A nanobody against an acyl carrier protein, mutation by mutation

The starting design is a 123-residue nanobody that sits against a helical face and adjoining loops of its target, an acyl carrier protein from Pseudonocardiaceae. All structures here are modelled, and every binding verdict is a prediction drawn from them, not a measurement.

Target: MTLALTERMDRIREIVAEHLELEVADLDDDSNFIDVYSADSLALMDVLAALEREWGIEIDQSQFARIVDVRSAYEVVAESASW

Starting nanobody: QVQLQESGGGLVQAGGSLRLSCAASERISDHSLVGWFRQAPGREREFLAQILWGIGWTYYAESVKDRTTISRDNAKNTVYLEMNNLNADDTGIYFCAARPNGLLLTEENVDYWGQGTQVTVSS

Predicted complex (target, then binder):
């Protein structure tokens, strides 16, 4: 499902960029939010809330530690959404 | 840097409650995670509870969430742990822990540990 993957990844990048106050063009999917972009916990909580709202899902709090970059955010969202 | 000091430990009767405090030597930032771990004799340190300082979001280990409360007093720069209905398995050293960023405390990612306070549950 290459097209669906691309669209979902693009949307995740947009949400992350908005809440971390970045341009989408400056995101790398494998760069750590805290280490590379200096994200703080409150901004990350906002990202999580926005991801839940976008697809109407509830991310299990036990999964929060996995979300460290765009790629891992996709993996957790995909699992929560049953993609 | 940040020093964490636990208090409130000691001897407690089975079925009783513990109430622990942890005072930080410096102001805790809004994006800091502060929480509690414990270490029973012969066991690895286990996560109990955490609070995200700025918004008060709490998260609890499943094994204790039914009888445990974490709270904070922002003005006193202090986090609290209350645990009810204690039994012998609750005996151990209770540690305050802090990480200035992130979403979940783990033993491996904690930046600041307190010295620990002993809680002993007697029957």
């Amino acid at each position: 499902m290459t097209l669906a993957l691309t669209e979902r990844m693009d949307r995740i990048r947009e949400i992350v960029a908005e809440h971390l106050e970045l341009e989408v063009a400056d995101l790398d999917d494998d760069s750590n939010f805290i280490d590379v972009y200096s994200a703080d916990s409150l901004a990350l909580m906002d990202v999580l809330a926005a991801l839940e709202r976008e697809w109407g899902i509830e991310i299990d709090q036990s999964q929060f530690a996995r979300i460290v970059d765009v790629r891992s955010a996709y993996e957790v969202v995909a699992e929560s959404a049953s993609w | 840097q940040v020093q964490l000091q636990e208090s409130g430990g000691g001897l407690v009767q089975a079925g009783g409650s513990l109430r622990l405090s942890c005072a930080a030597s410096e102001r805790i930032s809004d994006h800091s995670l502060v929480g509690w771990f414990r270490q029973a004799p012969g066991r690895e340190r286990e996560f109990l509870a955490q609070i995200l300082w700025g918004i008060g979001w709490t998260y609890y280990a499943e094994s204790v969430k039914d009888r445990t409360t974490i709270s904070r007093d922002n003005a006193k720069n202090t986090v609290y742990l209350e645990m009810n209905n204690l039994n012998a398995d609750d005996t151990g050293i209770y540690f305050c822990a802090a990480r200035p960023n992130g979403l979940l405390l783990t033993e491996e990612n904690v930046d600041y540990w307190g010295q620990g306070t002993q809680v002993t549950v007697s029957s």

Numbering runs sequentially along each chain, without an antibody scheme. In CDR1, the binder's H31 rests against target D40 and makes a backbone hydrogen bond to target S41. In CDR2, L52 and I55 cover target L42, W57 lies across target M45, Q61 and F64, and Y59 meets target Q61. In CDR3, N101 hydrogen-bonds to target A39 and S41, and the G102 backbone also bonds to S41. L103 nestles among target L44, M45, L48 and F64, while L104 touches target A65. All mutations are in the binder, and each mutant is built on the running best.

1. Q: How does Y59S stack up against the running best, the starting design, on predicted binding? A: Far behind it. The CDR2 tyrosine rests against target Q61, and with serine there the model cannot place the binder reliably. Losing the ring may remove support that this version of the interface needs. The starting design stays.

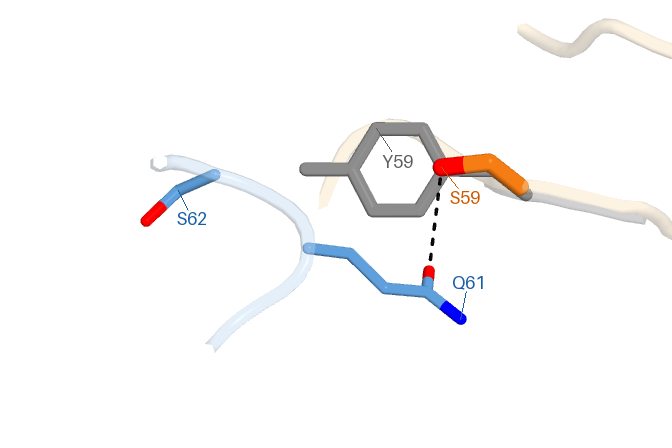
Y59S near target Q61 and S62, with the old side chain gray, the new one orange and target residues blue. Each close-up shows one of several predicted models, with close polar atoms joined by dashes; the text counts only contacts that most of the models share.

2. Q: What's the predicted binding verdict on D30S/G102I? A: Unfavorable: much weaker binding. Binder D30 only grazes target L42, whereas the G102 backbone hydrogen-bonds to target S41. The mutant has no dependable pose and is dropped. A branched side chain could crowd that close backbone approach, but the two mutations cannot be judged separately.

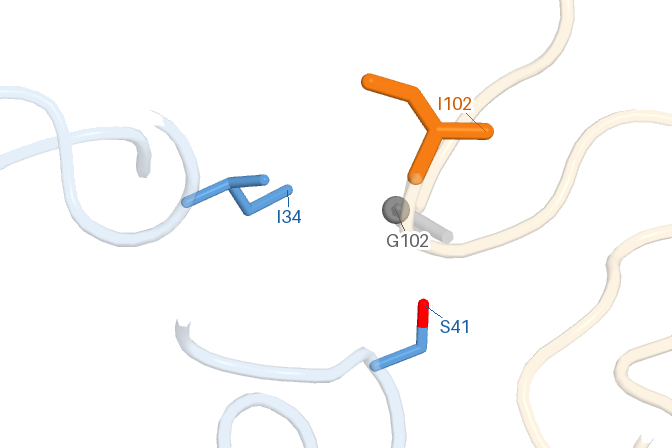
G102I with target I34 and S41.

3. Q: Is predicted binding increased, decreased or unchanged by R99M/P100D? A: Increased. In CDR3, R99 just brushes target I34, while P100, M99 and D100 make no lasting contact with the target. The contacts therefore don't explain the gain. Replacing a proline and shifting the charge might help the loop settle, though neither mutation can take the credit alone. Both are carried forward in the new running best.

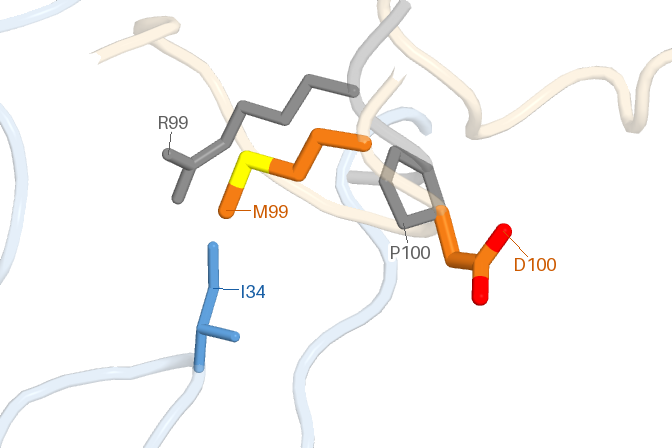
R99M/P100D with target I34.

4. Q: Does L52E/T58L sacrifice predicted binding strength? A: Yes, a great deal of it. Binder L52 lies against target L42, and T58 only skims target Q61. With both CDR2 positions changed, no trustworthy pose emerges. Setting a charged carboxylate against leucine is a plausible cause, although T58L may contribute. Neither is kept.

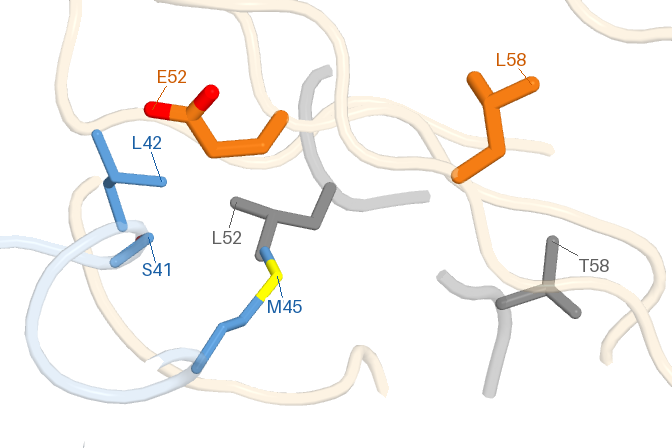
L52E/T58L with target S41, L42 and M45.

5. Q: How does D30G/N101W fare in the prediction, compared with the running best? A: It fares far worse, and the model finds no convincing placement. Binder D30 has only its faint touch on target L42 to lose. N101, however, hydrogen-bonds to the target backbone at A39 and S41, bonds again to S41 and leans on D40. A bulky tryptophan is unlikely to reproduce that arrangement, though D30G is not cleared of blame. The pair is discarded.

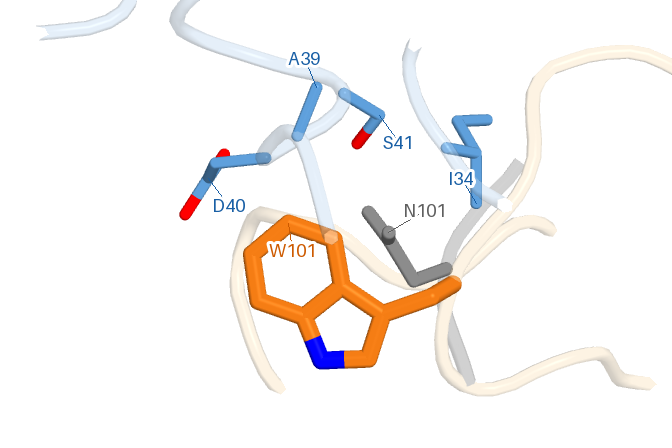
N101W laid onto the earlier design's pose, with target I34, A39, D40 and S41.

6. Q: With R99M/P100D in place, how does Y59S stack up against the running best on predicted binding? A: Behind it. Here the tyrosine contacts target S62, and the serine instead hydrogen-bonds to target Q61. Elsewhere, binder I55 loses contact with target M45, and binder L103 with target S41. The new bond apparently fails to make up for the lost packing, so Y59 stays.

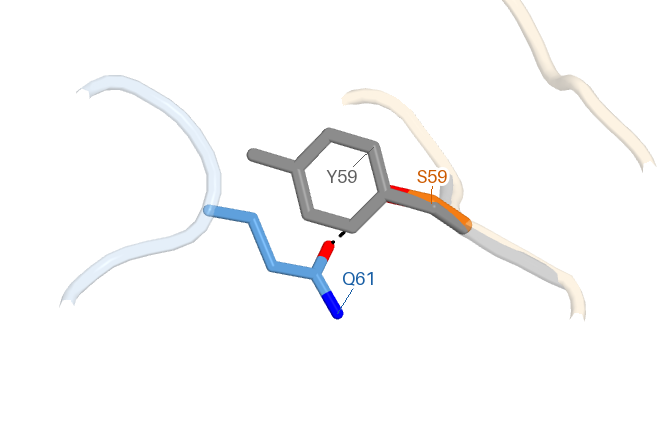
Y59S with target Q61, the old binder laid onto the new pose.

7. Q: What's the predicted binding verdict on N101Q? A: Unfavorable: weaker binding. Glutamine retains the contact with target D40 and the hydrogen bonds to target S41, but loses the bond to the target A39 backbone. Binder I55 also slips off target M45. The amide is the same but sits one carbon farther out, which suggests that this site needs asparagine's shorter reach. N101 is retained.

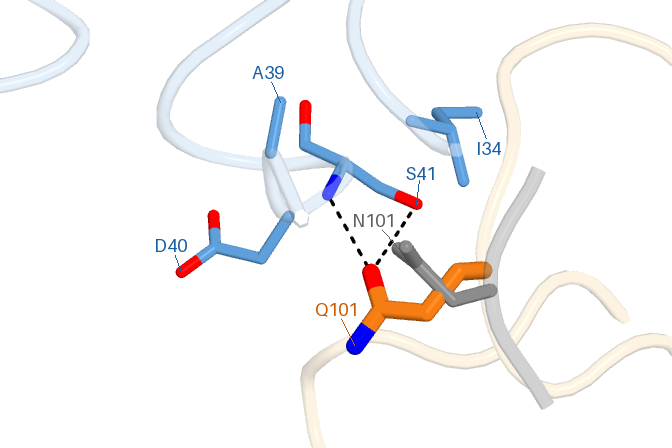
N101Q with target I34, A39, D40 and S41.

8. Q: Is predicted binding increased, decreased or unchanged by D30P/I55L? A: Essentially unchanged. Proline grazes target L42 as aspartate does, and leucine covers target L42 and M45 as isoleucine does. Binder H31 loses its contact with target D40, at no evident net cost. Exchanging similar hydrophobic side chains seems tolerable at this spot in CDR2, but the running best does not change.

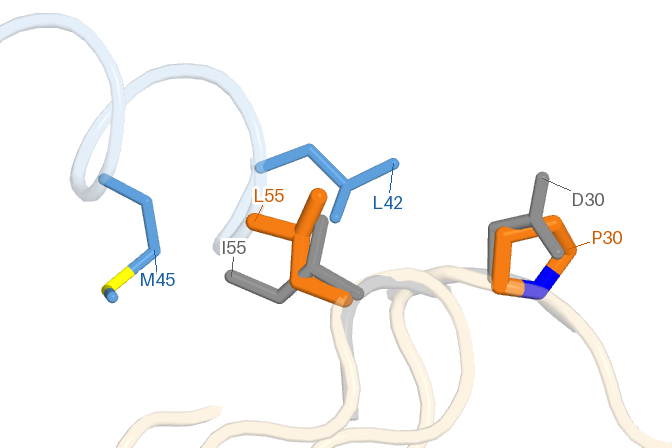
D30P/I55L with target L42 and M45.

9. Q: Does L104G sacrifice predicted binding strength? A: No, strength improves. The CDR3 leucine rests on target A65, whereas glycine only brushes target Q61, F64 and A65. Next door, binder L103 regains contact with target F64, which it has in the starting design but lacks just before this mutation. Removing bulk and freeing the backbone may let L103 seat more fully. L104G joins R99M/P100D in the running best.

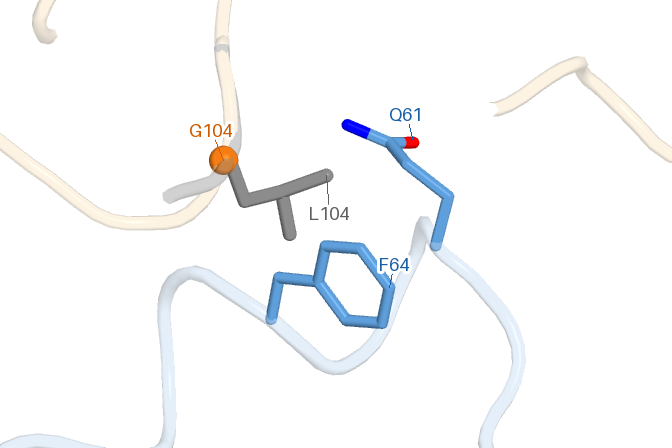
L104G with target Q61 and F64, the old binder laid onto the new pose.

10. Q: How does G102P fare in the prediction, compared with the running best? A: It fares far worse. Glycine's backbone hydrogen-bonds to target S41, and with proline the binder has no reliable pose. Proline lacks a backbone NH and restricts the turn. Taken with the mutant containing G102I, this suggests that the loop needs glycine's small size or flexibility here. G102 stays.

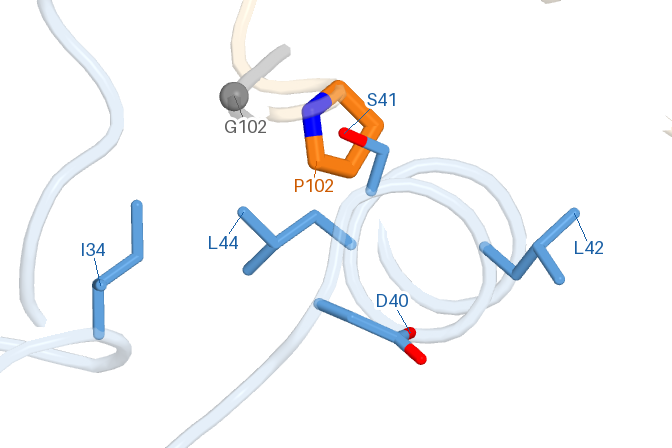
G102P laid onto the earlier design's pose, with target I34, D40, S41, L42 and L44.

11. Q: How does L103D stack up against the running best on predicted binding? A: Far behind it. Binder L103 fills a hydrophobic pocket formed by target L44, M45, L48, F64 and I67. The aspartate mutant cannot be placed with confidence, probably because burying a charge among those side chains is costly. It is dropped.

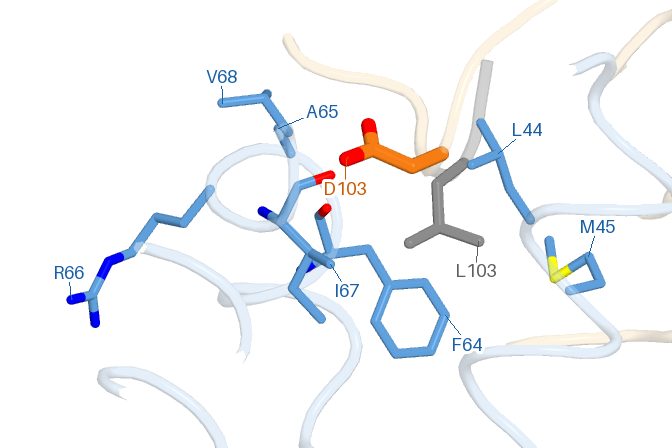
L103D laid onto the earlier design's pose, with target L44, M45 and F64 through V68.

12. Q: What's the predicted binding verdict on L103F? A: Unfavorable: much weaker binding. Phenylalanine still touches target L44, M45, F64 and I67, but loses target L48. That is a modest change in contacts for so large a drop. Hydrophobicity alone appears insufficient, and a flat ring may fit the pocket less well than a branched chain. Leucine remains.

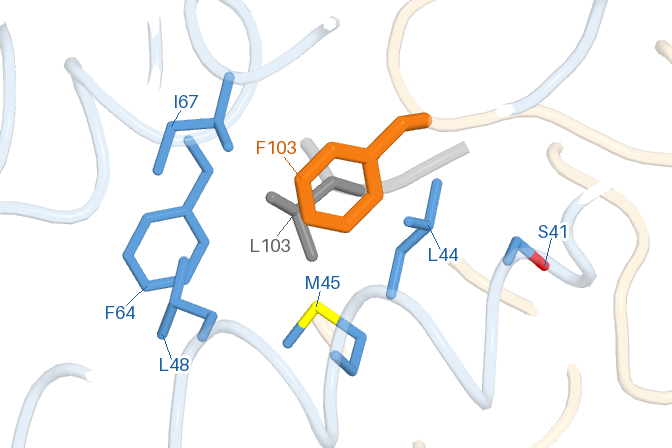
L103F with target S41, L44, M45, L48, F64 and I67.

13. Q: Is predicted binding increased, decreased or unchanged by L103A/G104D? A: Sharply decreased, with no credible pose. Alanine is probably too short to fill the pocket that binder L103 occupies, and aspartate adds bulk and charge where G104 skims target Q61, F64 and A65. Either mutation could be responsible, and neither is carried forward.

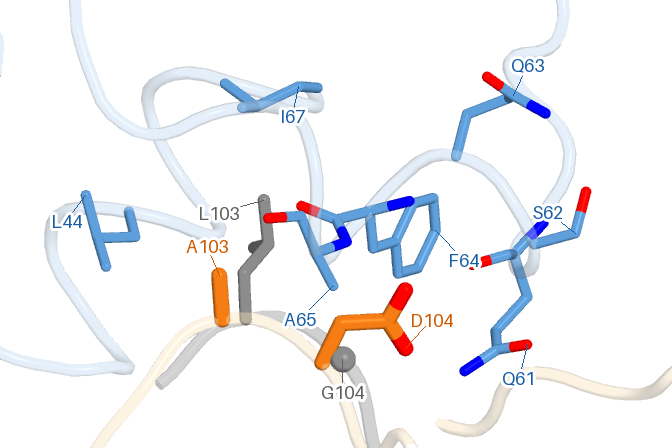
L103A/G104D laid onto the earlier design's pose, with target L44, Q61 through A65, and I67.

14. Q: Does L103D/L105I sacrifice predicted binding strength? A: Yes, heavily. Binder L103 fills the hydrophobic pocket, and the L105 backbone hydrogen-bonds to target Q61. The double mutant has no settled pose. Since L103D alone has the same effect, all we learn about L105I is that it does not rescue the aspartate. The running best stands.

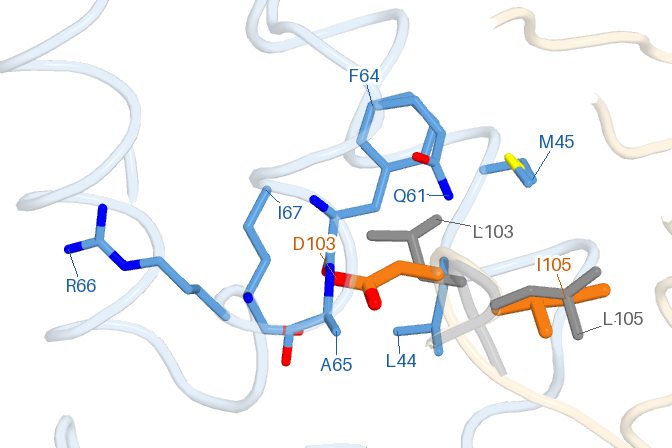
L103D/L105I laid onto the earlier design's pose, with target L44, M45, Q61 and F64 through I67.

15. Q: With R99M/P100D/L104G in place, how does Y59S fare in the prediction, compared with the running best? A: It fares far better. In this background the tyrosine lies against target M45, Q61 and F64. Serine touches only Q61, and binder W57 gains contact with target L48. The same mutation sets back both earlier designs, and only L104G separates this case from trial 6. Perhaps L104G shifts the fit so that the ring, previously a support, now obstructs W57. Y59S is carried forward.

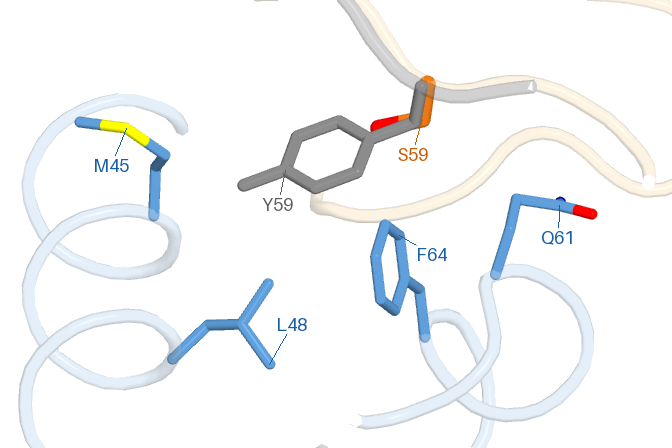
Y59S with target M45, L48, Q61 and F64.

16. Q: How does L103Y stack up against the running best on predicted binding? A: Far behind it. Tyrosine keeps target L44 and I67 and adds a hydrogen bond to the I67 backbone, but gives up target M45, L48 and F64. As with phenylalanine, the ring seems a poor match for the pocket, and the polar bond does not compensate. L103 stays.

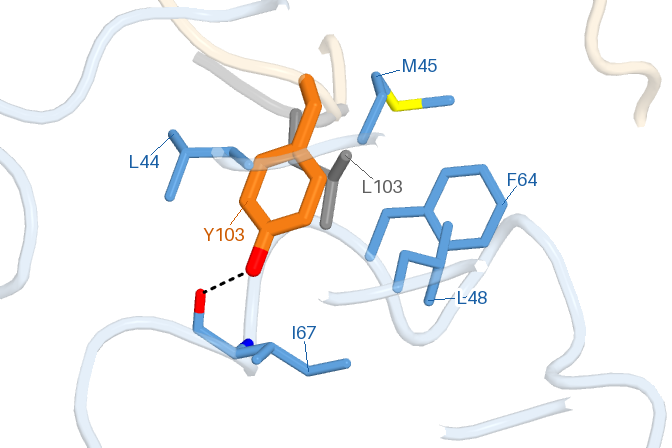
L103Y with target L44, M45, L48, F64 and I67.

The best design overall is Y59S/R99M/P100D/L104G, with a confidently modelled interface and predicted binding far better than that of the start.

Final nanobody: QVQLQESGGGLVQAGGSLRLSCAASERISDHSLVGWFRQAPGREREFLAQILWGIGWTSYAESVKDRTTISRDNAKNTVYLEMNNLNADDTGIYFCAAMDNGLGLTEENVDYWGQGTQVTVSS

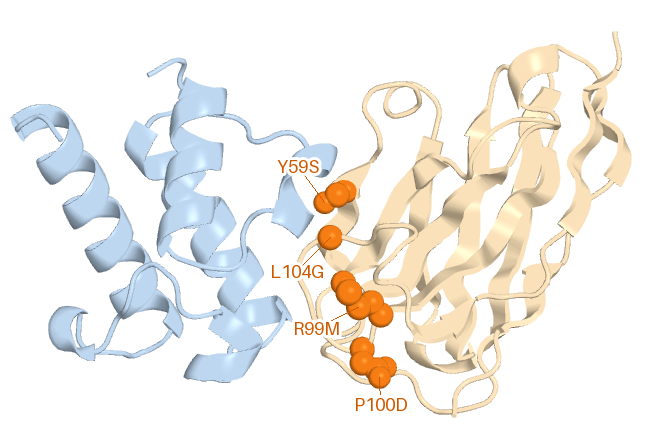
The final complex, with the target pale blue, the binder pale orange and side chains that differ from the start as orange spheres.

What does this target want from a binder? The predictions favor leucine at binder position 103, filling the pocket of target L44, M45, L48, F64 and I67. At target A39, D40 and S41, they favor the short amide of binder N101 followed by G102, with H31 adding a backbone bond. Binder L52, I55 and W57 supply hydrophobic cover for target L42, M45, L48 and F64, and leucine appears acceptable at 55.

Around these anchors, the predictions favor M99/D100 as a pair and glycine at 104. They favor serine at 59 only once G104 is present, so a mutation is worth retesting when its surroundings change. In the final model, binder framework residue F47 also meets target Q61, and binder E62 lies near the like charge of target D60, but neither position is tested.

The predictions argue against charge or aromatic rings at 103, a longer side chain at 101 and proline at 102. With less certainty, because these come only from paired mutations, they also discourage charge at 52, bulk at 102 and alanine at 103.